The target was a Pseudomonas protein containing a DUF4253 domain. Its binding site comprised an exposed strand, the helix and loops flanking it, and a neighbouring patch on other strands.

Target sequence: MESPICLRNFTRMVAGTSFEDACAHGLTLDEQALQEWIGYQNNPISLLEQPLSALLVPVQQSCQALAAFPNGYFTSDLDPAKNFAVARHFSEVHGYELMGVGASYIGFVRAEPPDISHANVVAKDFCALYNTSDEDLQTRISAVAQAISGRTHLWLRYVE

Starting sequence of the 64-residue minibinder: ERIDINIHGVASVDEALLIVYRIQESLQRRPRDRNEVVHVTRSMKDNDDGLIDINLRIEIERRN

Computed backbone of the complex, before any changes:
Amino acid sequence: MESPICLRNFTRMVAGTSFEDACAHGLTLDEQALQEWIGYQNNPISLLEQPLSALLVPVQQSCQALAAFPNGYFTSDLDPAKNFAVARHFSEVHGYELMGVGASYIGFVRAEPPDISHANVVAKDFCALYNTSDEDLQTRISAVAQAISGRTHLWLRYVE
Amino acid sequence: ERIDINIHGVASVDEALLIVYRIQESLQRRPRDRNEVVHVTRSMKDNDDGLIDINLRIEIERRN
């Protein structure tokens, strides 16, 4: 449960946290986790059967929804400020509005599905969140873009 | 205040996601004062007929 004081402190903290900070964190997304994510992109109901939560706050945010500030289970997970910075970035740059946060994934929704050209731009930012070798990067961007294109939803794994 | 919304028999996942988007947008545009916080929990599932059921719980709290 969120309190007004925790929200004010969180807002101050996230003013200093950028999308680039989340990318520098360097989450791990191995091939098995990537295939799991692709599966959820292809069949979102399998993930949506679990509740997603978001907190809608009146202060300073006109259209953003934040879940109850997810805490990772391990130090390798994204912390709440970085999760907010990612959500802000995807909303402002790509038009994805936060749907909610679950146990392992942040969910987003968009009014119009992106075409493949836009999906490739989104996929580039997606892949920047994860440690990926230069050799694998373009292959991964292509796979991610294919799973994003034509769909109004986007999942983001924020845990290991 | 708590509002439970149950929508049954949506034809596709894309339509269900659009419904969630529009409800979220409506809640965000809702006039609120600083003491009002809205917590939304949402889930979806396939029903036995192959259609989509949506559950939304909207909790509006006034803090002091």

All structures and outcomes described here were computed, not measured. In the starting model, the binder's second strand paired with the target strand running from L52 to L56, while its first helix lay across target M99 and V109. Each design carried two substitutions in the binder and was compared with the template, the best design up to that point.

Design 1 combined Y21K with S43V and was a poorer predicted binder than the starting template. The helix residue Y21 had packed against target E97, V109 and A111, while the strand residue S43 only grazed target L48 to P51. The variant could not be placed with confidence, so its contacts offered no explanation.

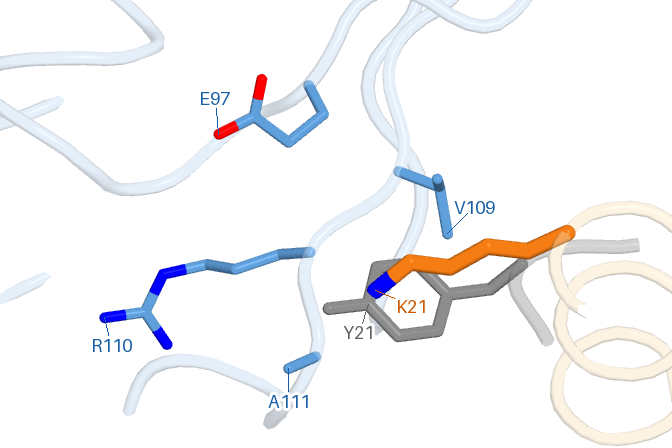
Y21K near target E97, V109 and A111, with the old side chain gray, the new one orange and target residues blue. Each close-up shows one of several predicted models, with close polar atoms joined by dashes; the text counts only contacts that most of the models share.

Design 2, with V40L and R63P, was about as likely to bind as the template, by the model, and was not kept. Leucine preserved the strand's backbone hydrogen bond to target A54 but lost valine's packing on target L56. In the binder's terminal loop, P63 touched target P4 where arginine had made no steady contact. Binder D14 also gained a hydrogen bond to target T152, so gains and losses may have cancelled.

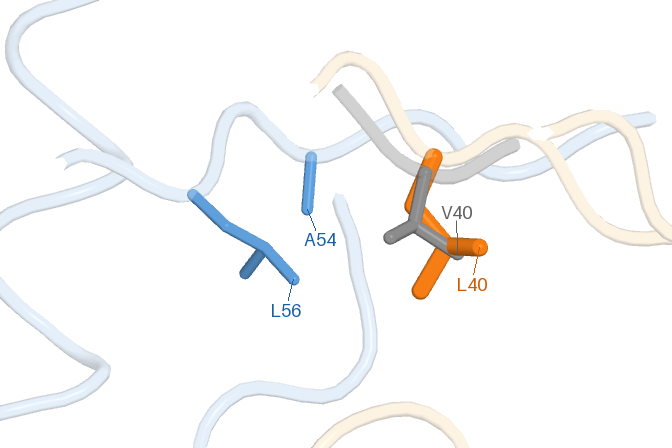
V40L beside target A54 and L56.

In design 3, L17E and R32K gave a poorer predicted binder, with no reliable pose. Both lay in the helix, where L17 had packed on target M99 and H153 and R32 barely reached target L56 and V57. Since lysine kept the charge at 32, the likelier cause was a carboxylate placed against a largely nonpolar patch.

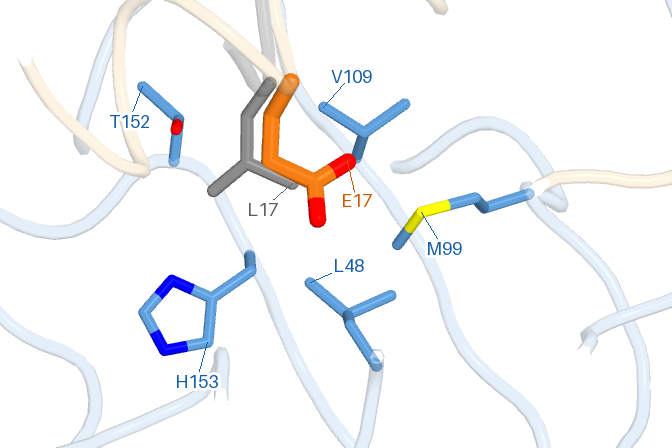
L17E near target L48, M99 and H153, with the variant laid onto the earlier pose.

R34Y and M44L made design 4 less likely to bind, by the model. R34, in the helix, had only brushed target P58. M44, in the strand, had packed on target L48 and formed backbone hydrogen bonds with L48 and E49. Leucine is similarly hydrophobic but branched, and may have fitted differently, although no dependable complex emerged to show this.

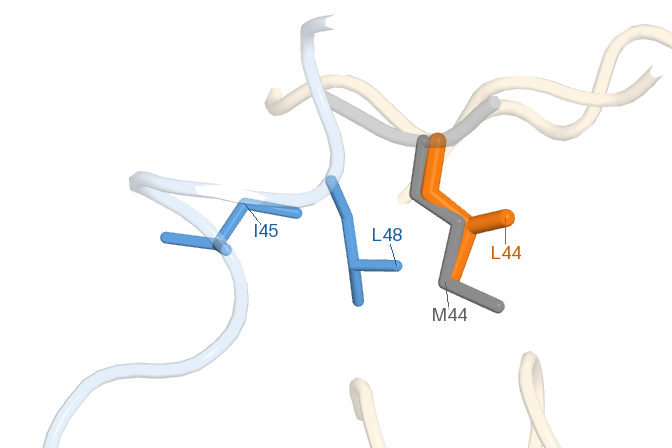
M44L beside target I45 and L48.

Design 5 carried V13Y and T41H and was a poorer predicted binder whose position remained uncertain. The helix residue V13 had rested on target P44 and I45, and the strand residue T41 had hydrogen-bonded to target S53. Tyrosine may have been too bulky against the target helix, but its effect could not be separated from that of the histidine.

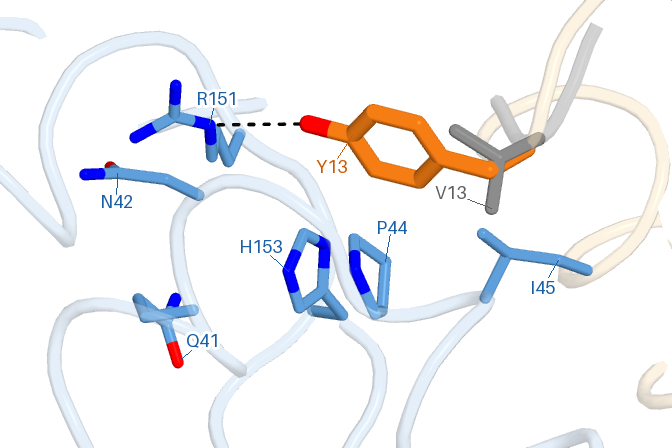
V13Y near target P44, I45 and H153.

With R34N and M44Y, design 6 was less likely to bind, by the model, and found no convincing pose. As in design 4, the marginal contact with target P58 changed along with the packing on target L48. A rigid aromatic ring may have suited L48 less than flexible methionine did, though losing binder R34 could also have harmed both designs.

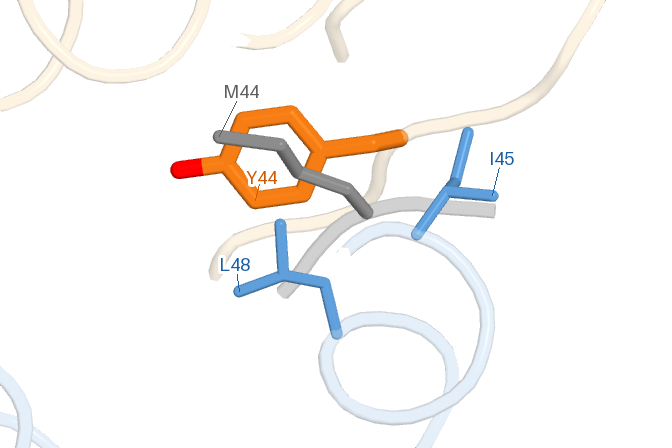
M44Y beside target I45 and L48.

Design 7, bearing L17P and D33E, was a poorer predicted binder and could not be confidently positioned. D33E was a conservative change at a helix position with no steady target contact. Proline was the more plausible cause, because it removed the leucine that met target M99 and H153, and it lacks the amide hydrogen needed within a helix.

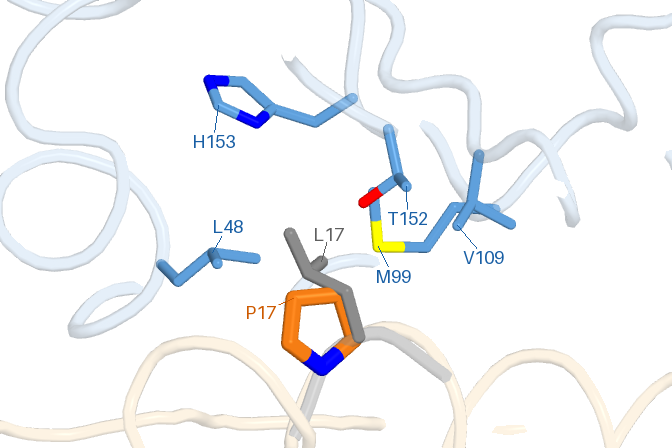
L17P near target M99 and H153, with the variant laid onto the earlier pose.

The strand substitutions E36Y and R42A left design 8 less likely to bind, by the model. E36 had scarcely touched target P58. R42 had paired through its backbone with target L52, while its side chain packed on target M99 and hydrogen-bonded to that residue's backbone. Alanine could not supply those side-chain contacts, but without a trustworthy pose, neither substitution could be singled out.

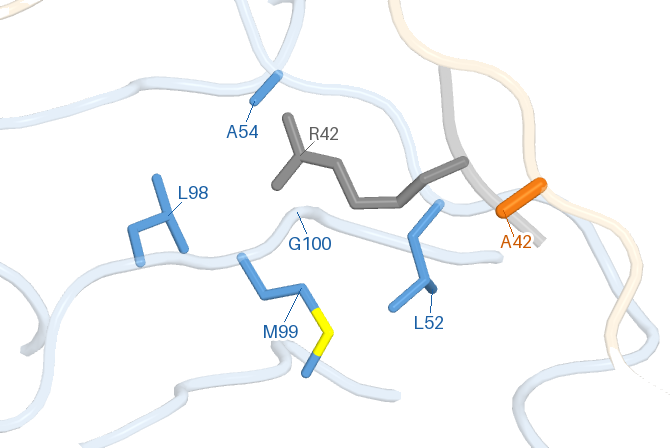
R42A near target L52 and M99, with the variant laid onto the earlier pose.

Design 9 introduced L17H and Q28W into the helix and was a poorer predicted binder, lacking a well-defined pose. Histidine put a polar ring where leucine had met target M99 and H153. Tryptophan added considerable bulk where glutamine had packed on target Q64. Either could have disturbed the seating of the helix.

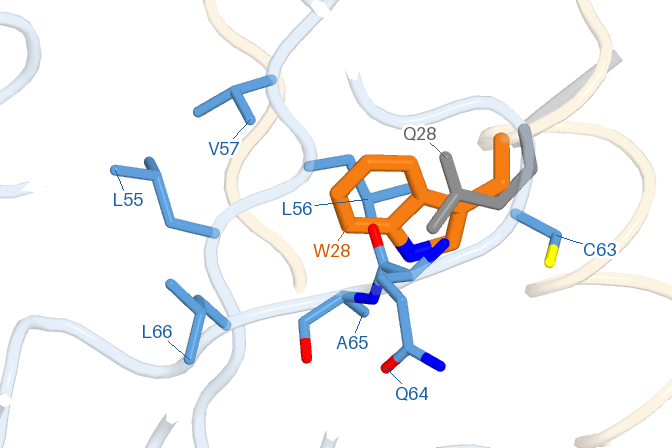
Q28W near target L56, V57 and Q64, with the variant laid onto the earlier pose.

Design 10, with R42S and M44I, was a better predicted binder and became the template. S42 retained the backbone bond to target L52 but gave up arginine's contacts with M99, which showed that these were dispensable here. I44 still packed on target L48, although its backbone bonds were lost. In the binder helix, D14 gained a hydrogen bond to target H153, L17 reached target W155 and L18 met target V109, while Q24 lost its bond to target L98. A smaller residue at 42 may have let the helix settle differently, and β-branched isoleucine favors strand structure, but neither was tested alone.

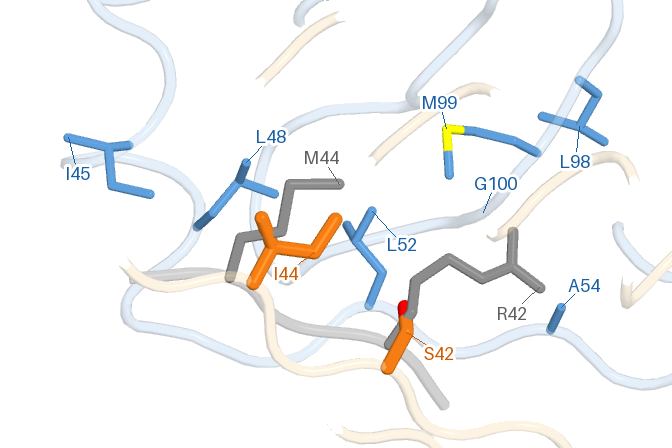
R42S and M44I near target L48, L52 and M99.

Y21K and T41W made design 11 more likely to bind, by the model, and both were carried forward. Y21 had been packing on target E97, M99 and V109. Lysine kept the V109 contact, added a hydrogen bond to the backbone of target L98 and brought a positive charge near the acidic E97. W41 spread across target P51 and S53, where threonine had covered only P51, and binder I44 regained a backbone bond to target L48. Y21K had also appeared in design 1, so its effect evidently depended on the accompanying sequence.

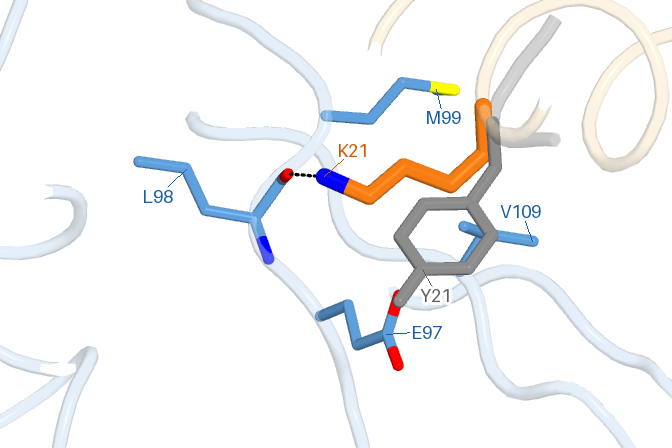
Y21K among target E97, L98, M99 and V109.

In design 12, P31A and R63L produced a better predicted binder, which took over as the template. Proline had made no steady contact; alanine just touched target L56 and P58 and probably made a more regular helix. The loop residue at 63 exchanged arginine's contact with target E2 for nonpolar packing on target P58. Binder I44 recovered its backbone bond to target E49, although binder D14, R32 and V40 lost contacts with target T152, V57 and L56, respectively.

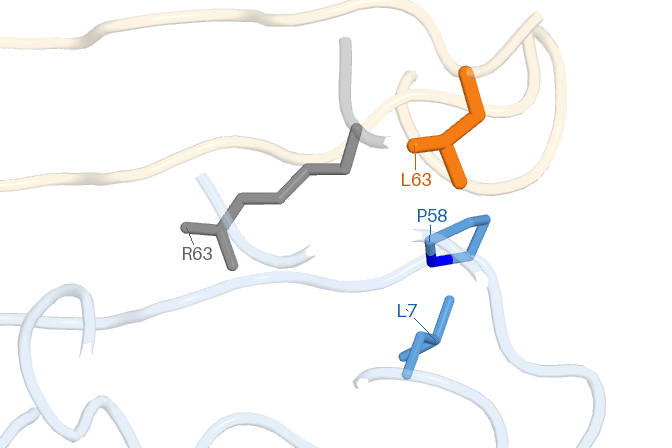
R63L near target L7 and P58, with the old binder laid onto the new pose.

Design 13 added R32I and S43V and was more likely to bind, by the model, so it became the template. Arginine had only skimmed the target loop of P58, V59 and Q60, whereas isoleucine packed against it. V43 extended serine's contact with target P51 to E49 and supplied a good strand-forming residue. These nonpolar contacts apparently outweighed packing lost by binder V13, D14 and L17. Both substitutions of design 1 were now present in a design the model favored.

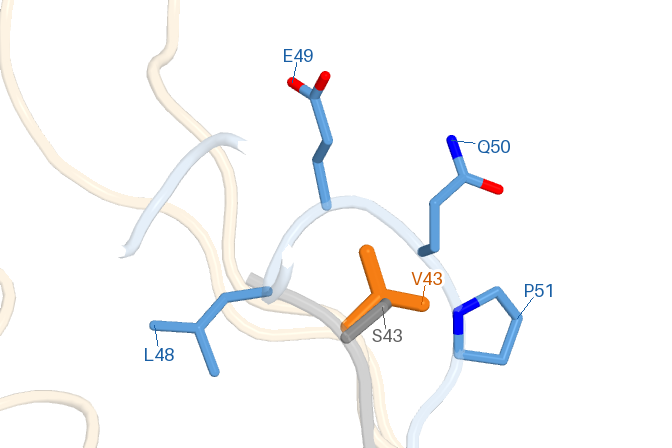
S43V beside target E49 and P51.

With K21E and I52M, design 14 was a poorer predicted binder. E21 still packed on target E97 and V109, but it lost the hydrogen bond to target L98 and set a negative charge close to E97. M52, in the binder's third strand, packed on target I45, which isoleucine had barely reached. Charge repulsion was the likeliest explanation, though binder W41, V43 and I44 also lost contacts.

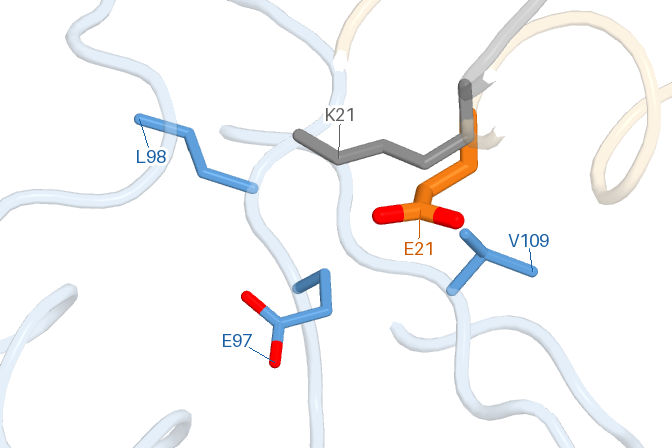
K21E near target E97, L98 and V109.

Design 15, carrying L17M and W41E, was neither a better nor a poorer predicted binder, and the template stayed. Methionine kept leucine's contacts with target L48 and M99 and extended to V109 and H153. E41 lay on target P51, whereas tryptophan had lain on S53. Binder V20, H39 and K45 lost packing, perhaps offsetting methionine's reach. In this combination, a ring at 41 was not essential.

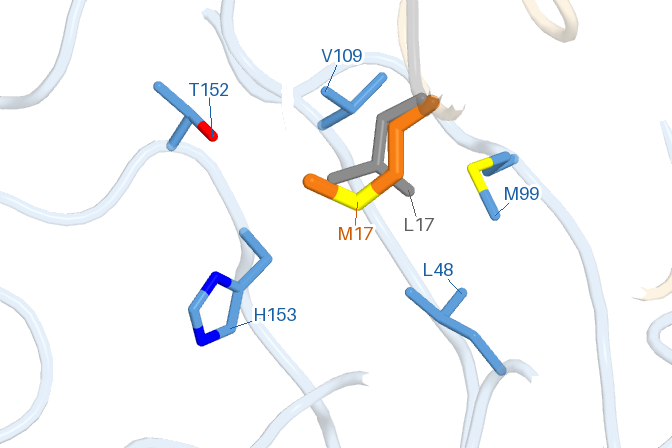
L17M among target L48, M99, V109 and H153.

L27V and V38M made design 16 less likely to bind, by the model. Binder L27 in the helix and V38 in the strand had both packed on target L56. The shorter V27 still touched it, but M38 kept only the backbone hydrogen bond. Lost packing probably contributed, as may valine's weaker preference for helices and methionine's for strands.

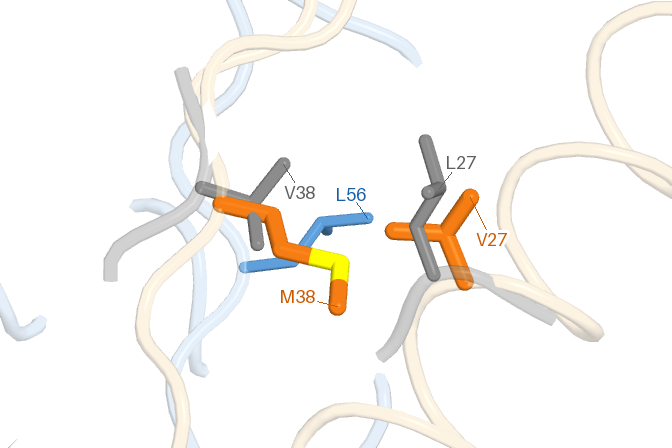
V38M and L27V around target L56.

Design 17 paired L17M with V43R and was about as likely to bind as the template, by the model, which therefore remained unchanged. M17 again covered target L48 and M99 and reached H153. R43 packed on target E49 but gave up P51, and binder K45 lost its own contact with E49. Arginine beside this acidic residue thus brought no evident net gain.

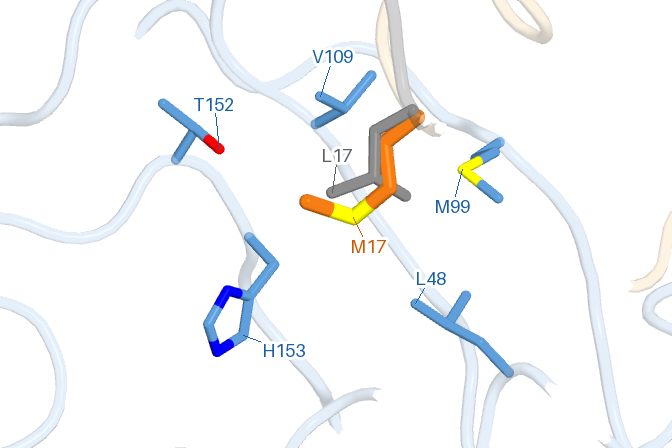
L17M near target L48, M99 and H153.

Design 18, with L17V and R29I in the helix, was a far poorer predicted binder. Neither residue at 29 made steady target contact, but V17 lost leucine's packing on target L48 and M99. The pose shifted, and binder D14, K21 and I32 lost contacts with target T152, E97 and V59, respectively. Valine was probably too short to anchor the helix, although introducing two β-branched residues may also have weakened the helix itself.

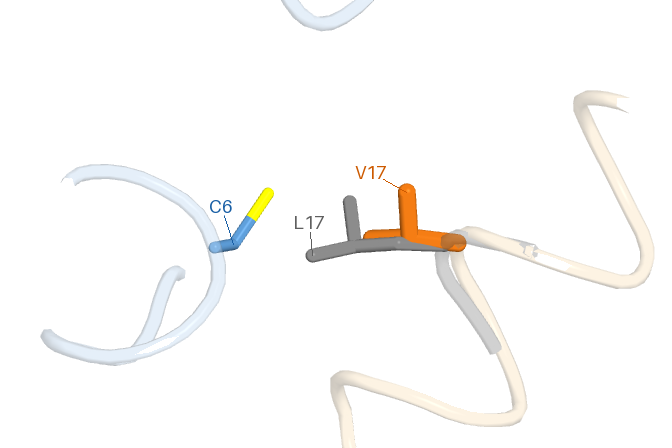
L17V with target C6, with the old binder laid onto the new pose.

The best design overall was design 13, a far better predicted binder than the start, with a confidently modelled interface. It carried Y21K, P31A, R32I, T41W, R42S, S43V, M44I and R63L.

Final sequence: ERIDINIHGVASVDEALLIVKRIQESLQRRAIDRNEVVHVWSVIKDNDDGLIDINLRIEIERLN

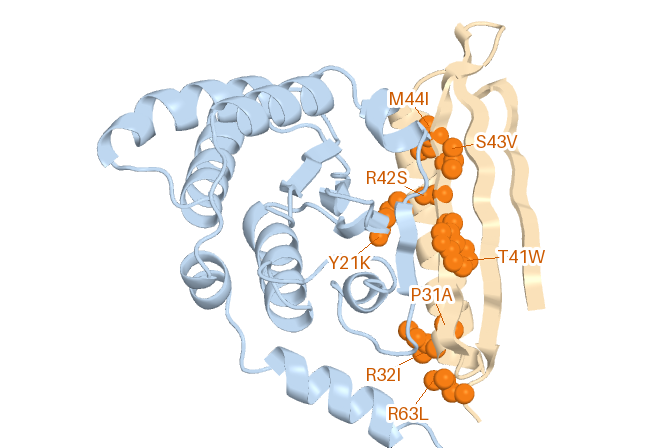
The final complex, with the target pale blue, the binder pale orange and the side chains that differ from the start as orange spheres.

For this target, the predictions favored a binder strand whose backbone at 38, 40, 42 and 44 paired with target L56, A54, L52 and L48/E49. Along it, they favored valine at 38 against target L56, a small serine at 42, and β-branched residues at 43 and 44 against target P51 and L48. Position 41 accepted tryptophan or glutamate. In the helix, they favored leucine or methionine at 17 for target L48 and M99, lysine at 21 near target E97 and L98, leucine at 27 on target L56, and alanine at 31. Nonpolar residues at binder 32 and 63 suited the target loop around P58.

The predictions argued against polar, short or helix-breaking residues at binder 17 and a negative charge at 21, and more tentatively against tyrosine at 13 or 44 and tryptophan at 28. Because substitutions were always made in pairs, each of these preferences was an inference that could depend on the rest of the binder.